# Nanobody design against a group 1 truncated hemoglobin

The target is a group 1 truncated hemoglobin from Pseudomonadota.

Target sequence: MTTLFEKIGGQASVNAAIDPFYRRVLGDPYVSRFFEGVDMVKQAEKQRTFLTMAFGGPHNYSGLDMRKGHKHLVHEMGLNGTHFDHILAHLRSTLAGLGVGEALIAEVVAVAESTRADVLDL

Starting nanobody, numbered sequentially like the target: QVQLQESGGGLVQPGGSLRLSCAASGSIFSDSDMGWYRQDPGKGRELVALITTEGGLDYAGSVKGRFTISRDNAKNTVYLEMSSLKPEDTAVYYCNALDWKNKKFIKNFWGQGTQVTVSS

Backbone model:
């Protein structure tokens, strides 16, 4: 059976999505403030790992690491569900811009949605 | 001191055309992905078109085939050619310069915006 990762184009599609995803996120004033002062060299690797997971690819996802990495954003900077929704919308837009069909976009977004509790420390 | 200066906005009838320009300082321009975003009152800012330092293009689906972004490196200027304009294209259009890739700190500059109004 063909996996989501294979259907969407594997690691090459993940790599193609990173830059346009970040450009959309950084172009959204509502969420871009959470990236002020961030080391983008280190952040790019974290995002490649996250997108690989969302695309159904091989990953070593850790809900604890996800929660730890976002804890100060939630409790000190006010990261909330609306910000998470903006990020999902940017993911959708990015995939649509790359020509991904709606059914596959929905599968990717569902995987990303599954991380909500860990990201928001719920 | 303005780092990005937009011009070319205005009032136009449906089906009309406009050309937006954004002039930048050379140091900002040469290192940045250049883009146009737009925003309706009370709504979020959305990507319209982007051209990378390498010439890569990214367009919103709603403007594909109608809008063209280009950059003139000699003039440190990015352009948005808008054609077949529709009332839903009415917005404030913002120029953006983003130097983010392989950087420890992001450089993200915005212009002041130029109004585009499409109405009969």
């Amino acid at each position: 059976m063909t996996t989501l990762f294979e259907k969407i184009g594997g690691q090459a599609s993940v790599n193609a999505a990173i830059d346009p995803f970040y450009r959309r996120v950084l172009g959204d004033p509502y969420v871009s403030r959470f990236f002020e002062g961030v080391d983008m060299v280190k952040q790019a690797e974290k995002q490649r790992t996250f997108l690989t997971m969302a695309f159904g690819g091989p990953h070593n996802y850790s809900g604890l690491d996800m929660r730890k990495g976002h804890k100060h954003l939630v409790h000190e900077m006010g990261l909330n569900g609306t910000h998470f929704d903006h990020i999902l919308a940017h993911l959708r837009s990015t995939l649509a811009g790359l020509g991904v069909g709606e059914a596959l976009i929905a599968e990717v977004v569902a995987v990303a949605e599954s991380t909500r509790a860990d990201v928001l420390d719920l | 001191q303005v780092q990005l200066q937009e011009s070319g906005g205005g009032l136009v009838q449906p089906g009309g055309s406009l050309r937006l320009s954004c002039a930048a300082s050379g140091s900002i321009f040469s290192d940045s992905d250049m883009g146009w975003y737009r925003q309706d009152p009370g709504k979020g800012r959305e990507l319209v078109a982007l051209i990378t330092t390498e010439g890569g293009l990214d367009y919103a689906g709603s403007v594909k085939g109608r809008f063209t972004i280009s950059r003139d490196n000699a003039k440190n200027t990015v352009y948005l050619e808008m054609s077949s304009l529709k009332p839903e294209d009415t917005a404030v259009y913002y120029c953006n310069a983003l130097d983010w890739k392989n950087k420890k700190f992001i450089k993200n500059f915005w212009g002041q915006g130029t109004q585009v109004t499409v109405s009969s």

All structures and binding outcomes here are computed predictions, with no measured affinities behind them.

## CDR3 and CDR2 around target R23 and L26

The mutation I106F, in CDR3, gives a better predicted binder and sets the baseline. Isoleucine lies against target L26, F35 and M40; the larger ring keeps these and reaches S32 and E36. Binder K104 also gains a backbone hydrogen bond to target M40, so broader packing and a repositioned loop may both contribute.

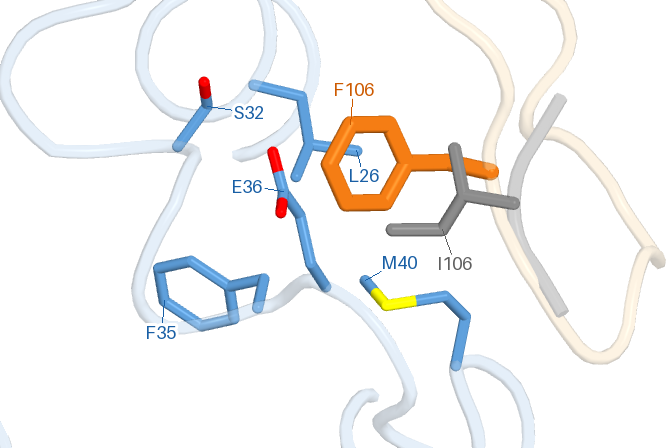
I106F with target L26, S32, F35, E36 and M40, showing the old side chain in gray, the new in orange and the target's residues in blue. The close-ups each come from a single predicted structure, whose polar contacts are dashed; the discussion ignores those that don't recur across predictions.

Combining L50R, L98G and K103S makes a far poorer predicted binder, which cannot be placed reliably. In the baseline, both leucines contact target R23, and L98 also meets L26. Arginine could repel target R23 and glycine removes a packing surface, but the effects cannot be separated.

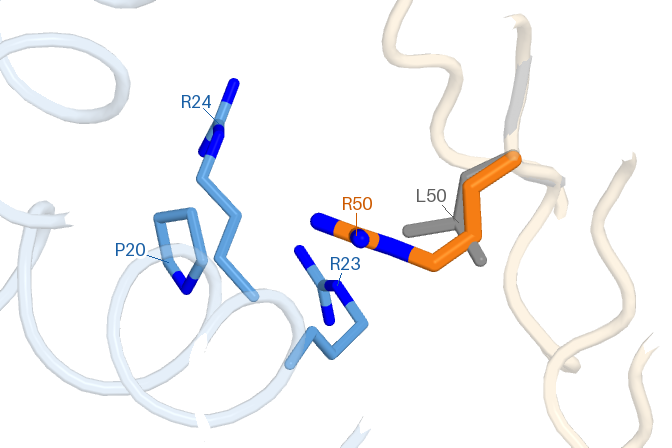
L50R, laid onto the earlier pose, with target P20, R23 and R24.

With L50Q and D99Y, the candidate is a better predicted binder, and both mutations carry forward. Q50 still rests against target R23, where a polar amide may suit the charged surroundings, while position 99 has no stable contact before or after. Binder K64 gains a hydrogen bond to the target G97 backbone, and W100 trades target D19, Y22 and R23 for M40. Neither mutation can be credited alone.

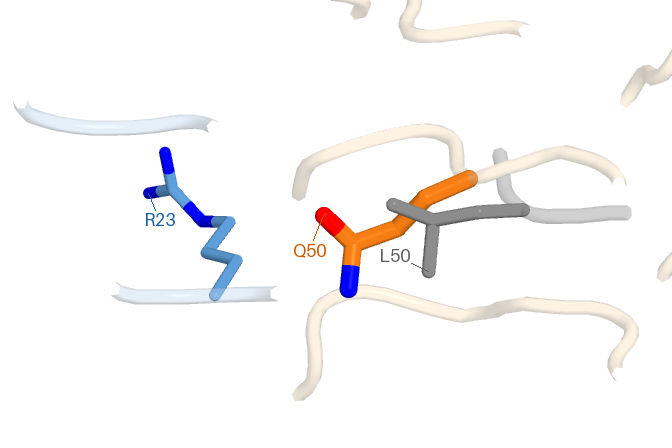
L50Q beside target R23.

## CDR3 from target L26 to V41

K103F yields a far poorer predicted binder. Where lysine only grazes target V41, phenylalanine packs against it and forms a backbone hydrogen bond with M40. However, binder K104 loses its own bond to M40, and F105 leaves target G37 and V38. The local gain seems to disturb the neighbouring loop residues.

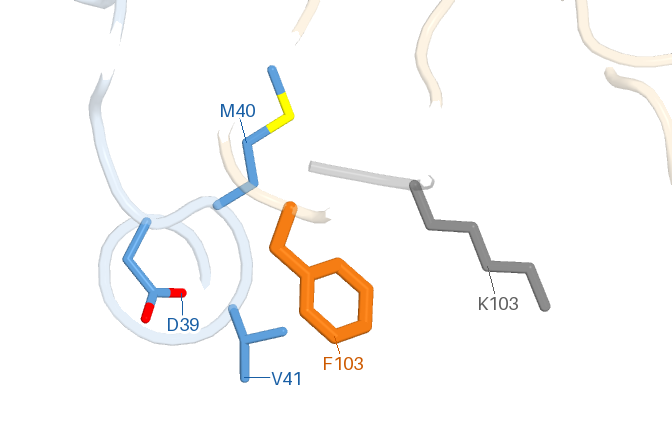
K103F with target D39, M40 and V41, the old binder laid onto the new pose.

The K104L candidate is a poorer predicted binder. Leucine keeps the backbone bond to target M40 and meets V41, but gives up lysine's packing and salt bridge with D39. Binder F105 loses D39 too. Leaving that acidic residue without its positive partner is a plausible cost.

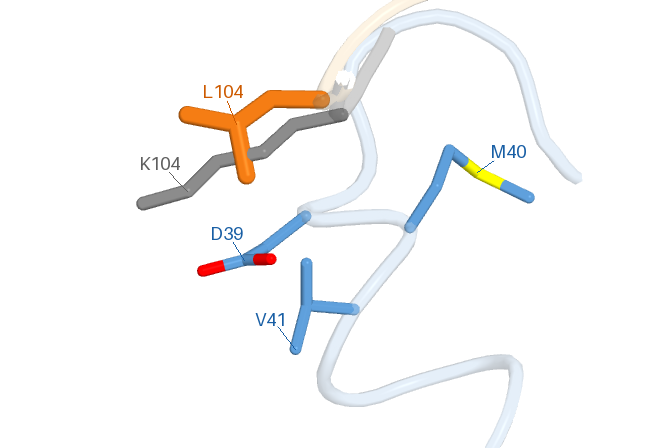
K104L near target D39, M40 and V41.

Together, L98M, F105H and F106Y produce a poorer predicted binder. M98 retains target L26 but loses R23, and H105 only skims the target G37–D39 stretch that phenylalanine covers. Y106 hydrogen-bonds to the target S32 backbone while losing E36. The new bond apparently fails to offset the reduced packing, though no single cause is isolated.

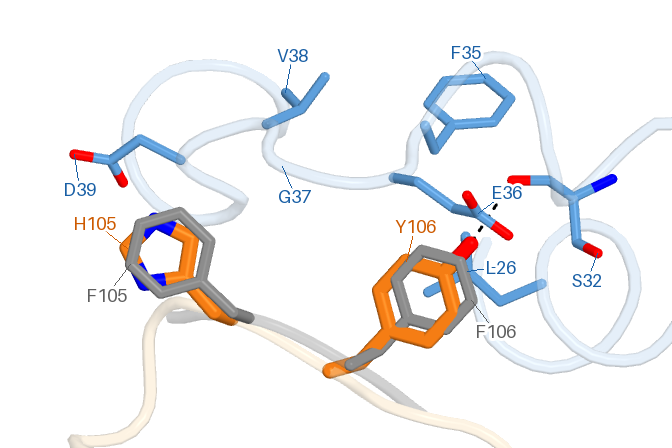
F106Y and F105H with target L26, S32 and F35 through D39.

L98Y makes the nanobody a far poorer predicted binder, with no dependable binding arrangement. Leucine fits against target R23 and L26, and a long, rigid tyrosine may be too bulky for that space.

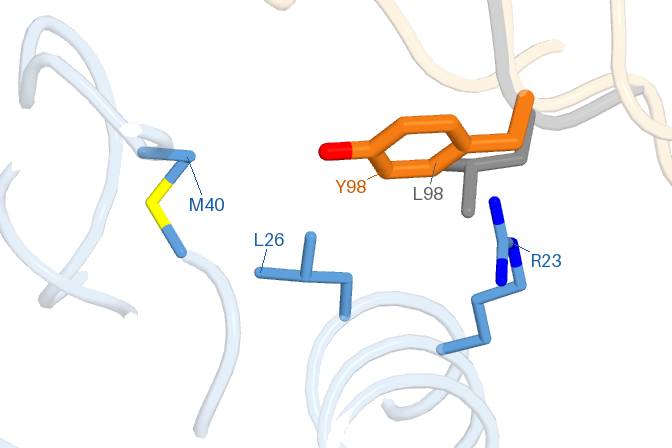
L98Y, laid onto the earlier pose, with target R23, L26 and M40.

F105L leaves predicted binding about the same, so the baseline stands. Leucine keeps target G37 but loses V38 and D39, while binder W100 regains target Y22. In this arrangement, the ring's extra reach appears dispensable or compensated.

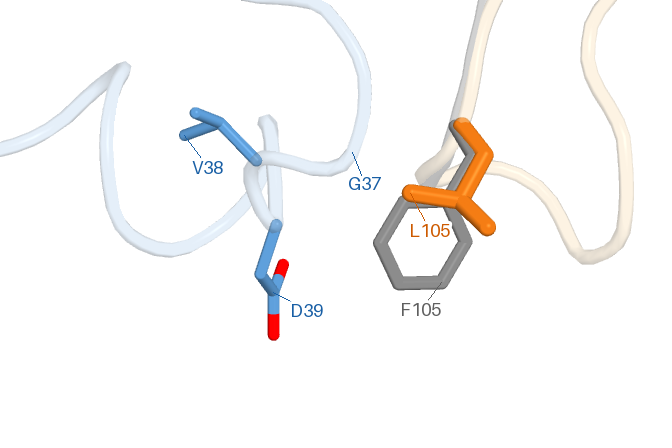
F105L beside target G37, V38 and D39.

Pairing Y59F with F105W gives a comparable predicted binder, and neither is kept. Position 59 goes from marginal contact to a backbone hydrogen bond with target R24. Tryptophan, like leucine, holds only target G37, so its size brings no wider coverage of this loop.

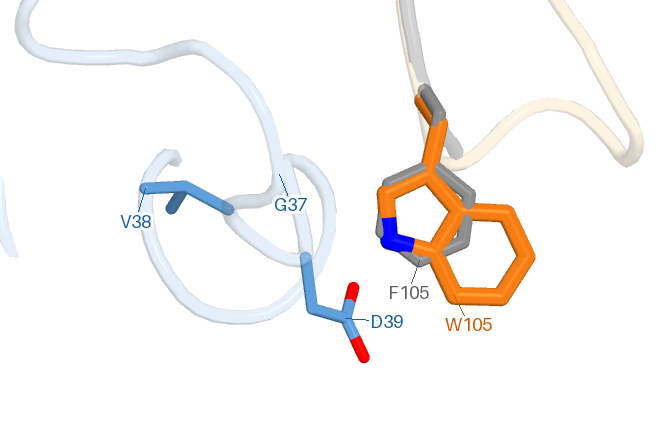
F105W beside target G37, V38 and D39.

The reversion F106I gives a better predicted binder and becomes the baseline. Position 106 withdraws from target L26, S32 and F35 and only brushes E36. Binder F105 now occupies that patch, with backbone hydrogen bonds to target G37 and V38, and the bond to target M40 passes from binder K104 to K103.

This suggests that CDR3 slips by one residue, keeping a ring on the patch while pairing more closely with the target backbone. The intervening L50Q and D99Y may explain why the preference at 106 reverses, though the contacts do not show how.

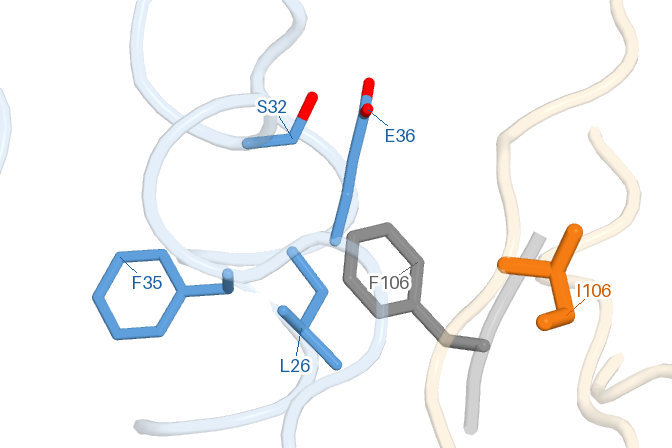
F106I with target L26, S32, F35 and E36.

With K103R, the candidate is neither a better nor a poorer predicted binder, and lysine stays. Both residues bond to target M40 through the backbone, which fits with one long, positive side chain substituting for another.

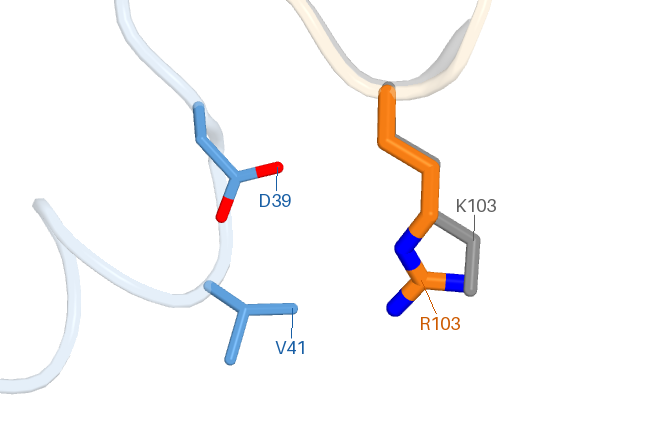
K103R near target D39 and V41.

## The target P20–G27 helix and the neighbouring patch

L98D results in a far poorer predicted binder that has no reliable placement. Although aspartate might seem a partner for target R23, it removes leucine's nonpolar contact with R23 and L26. Burying a charge there is probably costly.

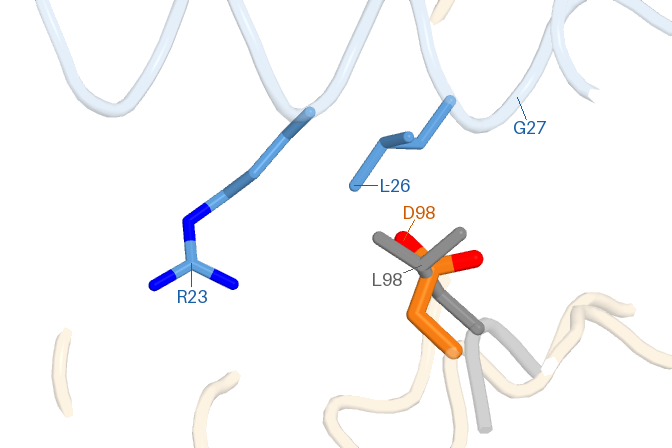
L98D with target R23, L26 and G27.

The candidate carrying T52S, L98M and I106G is a far poorer predicted binder. Positions 52 and 98 both lose target R23, as methionine at 98 did earlier. Position 106 remains marginal at target E36, but binder F105 loses its backbone bond to target V38. Glycine may loosen the loop, although any of these mutations could contribute.

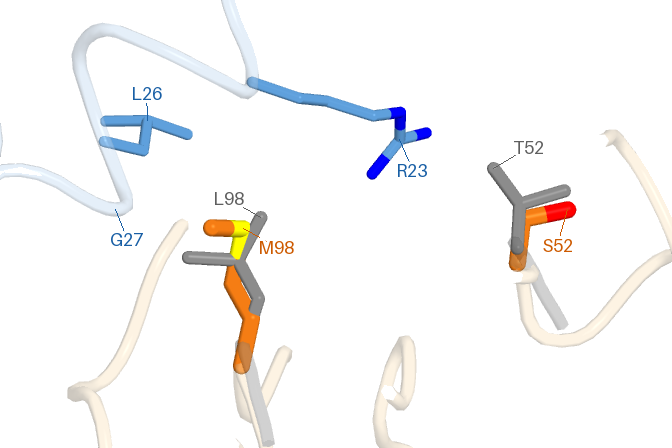
L98M and T52S with target R23, L26 and G27.

Q50M and N108H together make a poorer predicted binder. Methionine preserves the contact with target R23. Histidine exchanges asparagine's hydrogen bond to the target L26 backbone for one to S32, plus packing against P29. Either the lost backbone anchor or reduced polarity at 50 could be responsible.

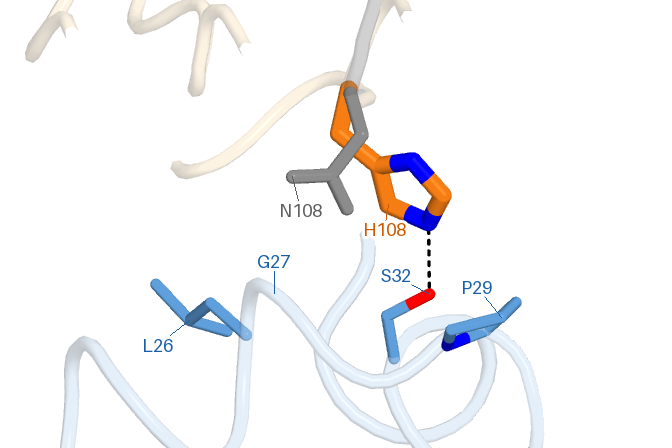
N108H among target L26, G27, P29 and S32.

Introducing T53I, L98I and F105Y produces a better predicted binder, and all three enter the baseline. I98 keeps target R23 and L26, Y105 keeps phenylalanine's patch and backbone bonds, and position 53 still has no lasting contact. Binder W100 gains target Y22, while D33 and T52 stop packing against target R23. Isoleucine's branching or tyrosine's hydroxyl may refine the fit, but the contacts do not clearly explain the gain.

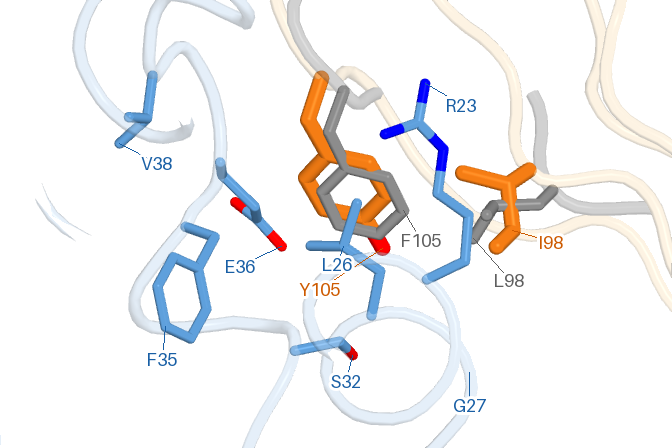
F105Y and L98I with target R23, L26, G27, S32, F35, E36 and V38.

## Polar contacts at target R24 and G37–M40

D58G with Y105I gives a far poorer predicted binder, lacking any convincing bound arrangement. In the baseline, D58 lies against target P20 and forms a salt bridge with R24, while Y105 covers the patch around target F35. Glycine cannot make that bridge and isoleucine lacks the broad ring, so either loss could matter.

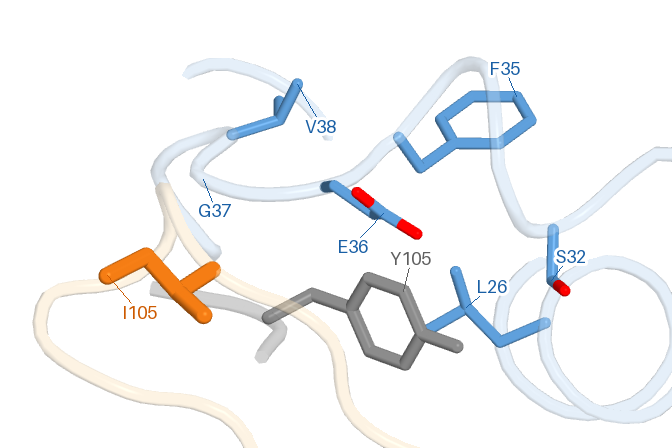
Y105I, laid onto the earlier pose, with target L26, S32 and F35 through V38.

Combining D58I and Y105I also makes a far poorer predicted binder whose placement is uncertain. A nonpolar side chain at 58 offers packing but no charge for target R24. Because both candidates share Y105I, the importance of D58 itself remains unresolved.

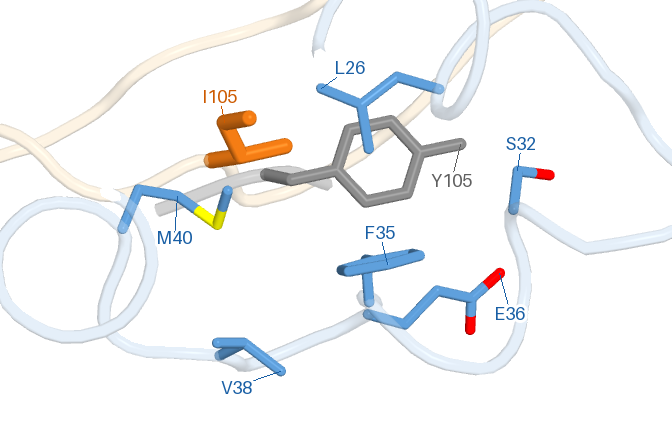
Y105I with target L26, S32, F35, E36, V38 and M40.

After K103I, the nanobody is a far poorer predicted binder with no well-defined complex. Lysine's bond to target M40 uses backbone atoms that isoleucine also has, so the contacts alone do not explain this. Arginine is tolerated here while phenylalanine and isoleucine are not, which suggests the loop prefers a flexible, charged residue.

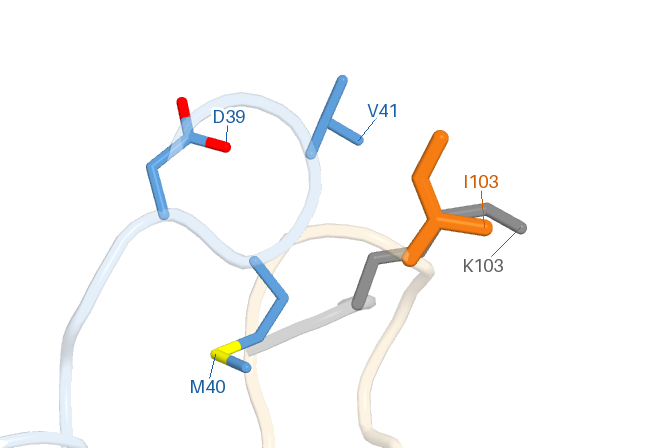
K103I near target D39, M40 and V41.

## The whole interface

The best design carries L50Q, T53I, L98I, D99Y and F105Y, with position 106 back at isoleucine. It is a far better predicted binder than the starting nanobody, and its interface is modelled with confidence.

Final sequence: QVQLQESGGGLVQPGGSLRLSCAASGSIFSDSDMGWYRQDPGKGRELVAQITIEGGLDYAGSVKGRFTISRDNAKNTVYLEMSSLKPEDTAVYYCNAIYWKNKKYIKNFWGQGTQVTVSS

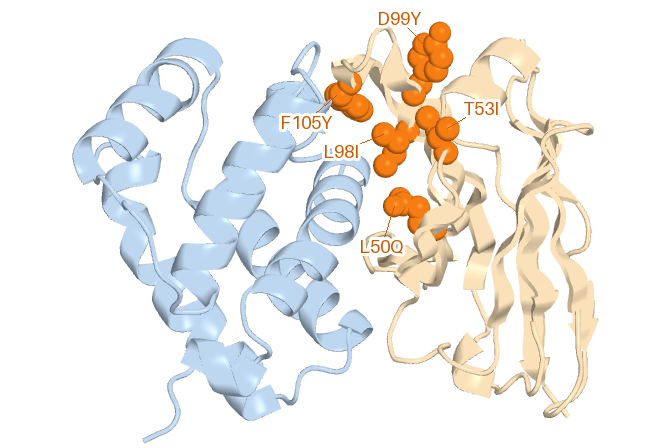
The final complex, with the target in pale blue, the binder in pale orange and side chains that differ from the start as orange spheres.

Along the target helix, the predictions favor a branched, nonpolar leucine or isoleucine at binder position 98, against target R23 and L26. Polar residues surround it: binder D33 and D58 form salt bridges with target R23 and R24 respectively, Q50 lies against R23, and N108 bonds to the target L26 backbone. Their individual contributions are not isolated.

Across CDR3, the predictions favor an aromatic ring on target L26, S32, F35 and E36, best supplied by Y105 with isoleucine at 106. Binder W100 covers target Y22, L26 and M40. Backbone bonds from 105 to target G37 and V38, and from lysine or arginine at 103 to target M40, hold the loop alongside.

The clearest things to avoid are tyrosine or aspartate at 98 and hydrophobic residues at 103. Methionine or glycine at 98, and replacing D58 together with the ring at 105, are also disfavored, though that evidence comes only from combined mutations.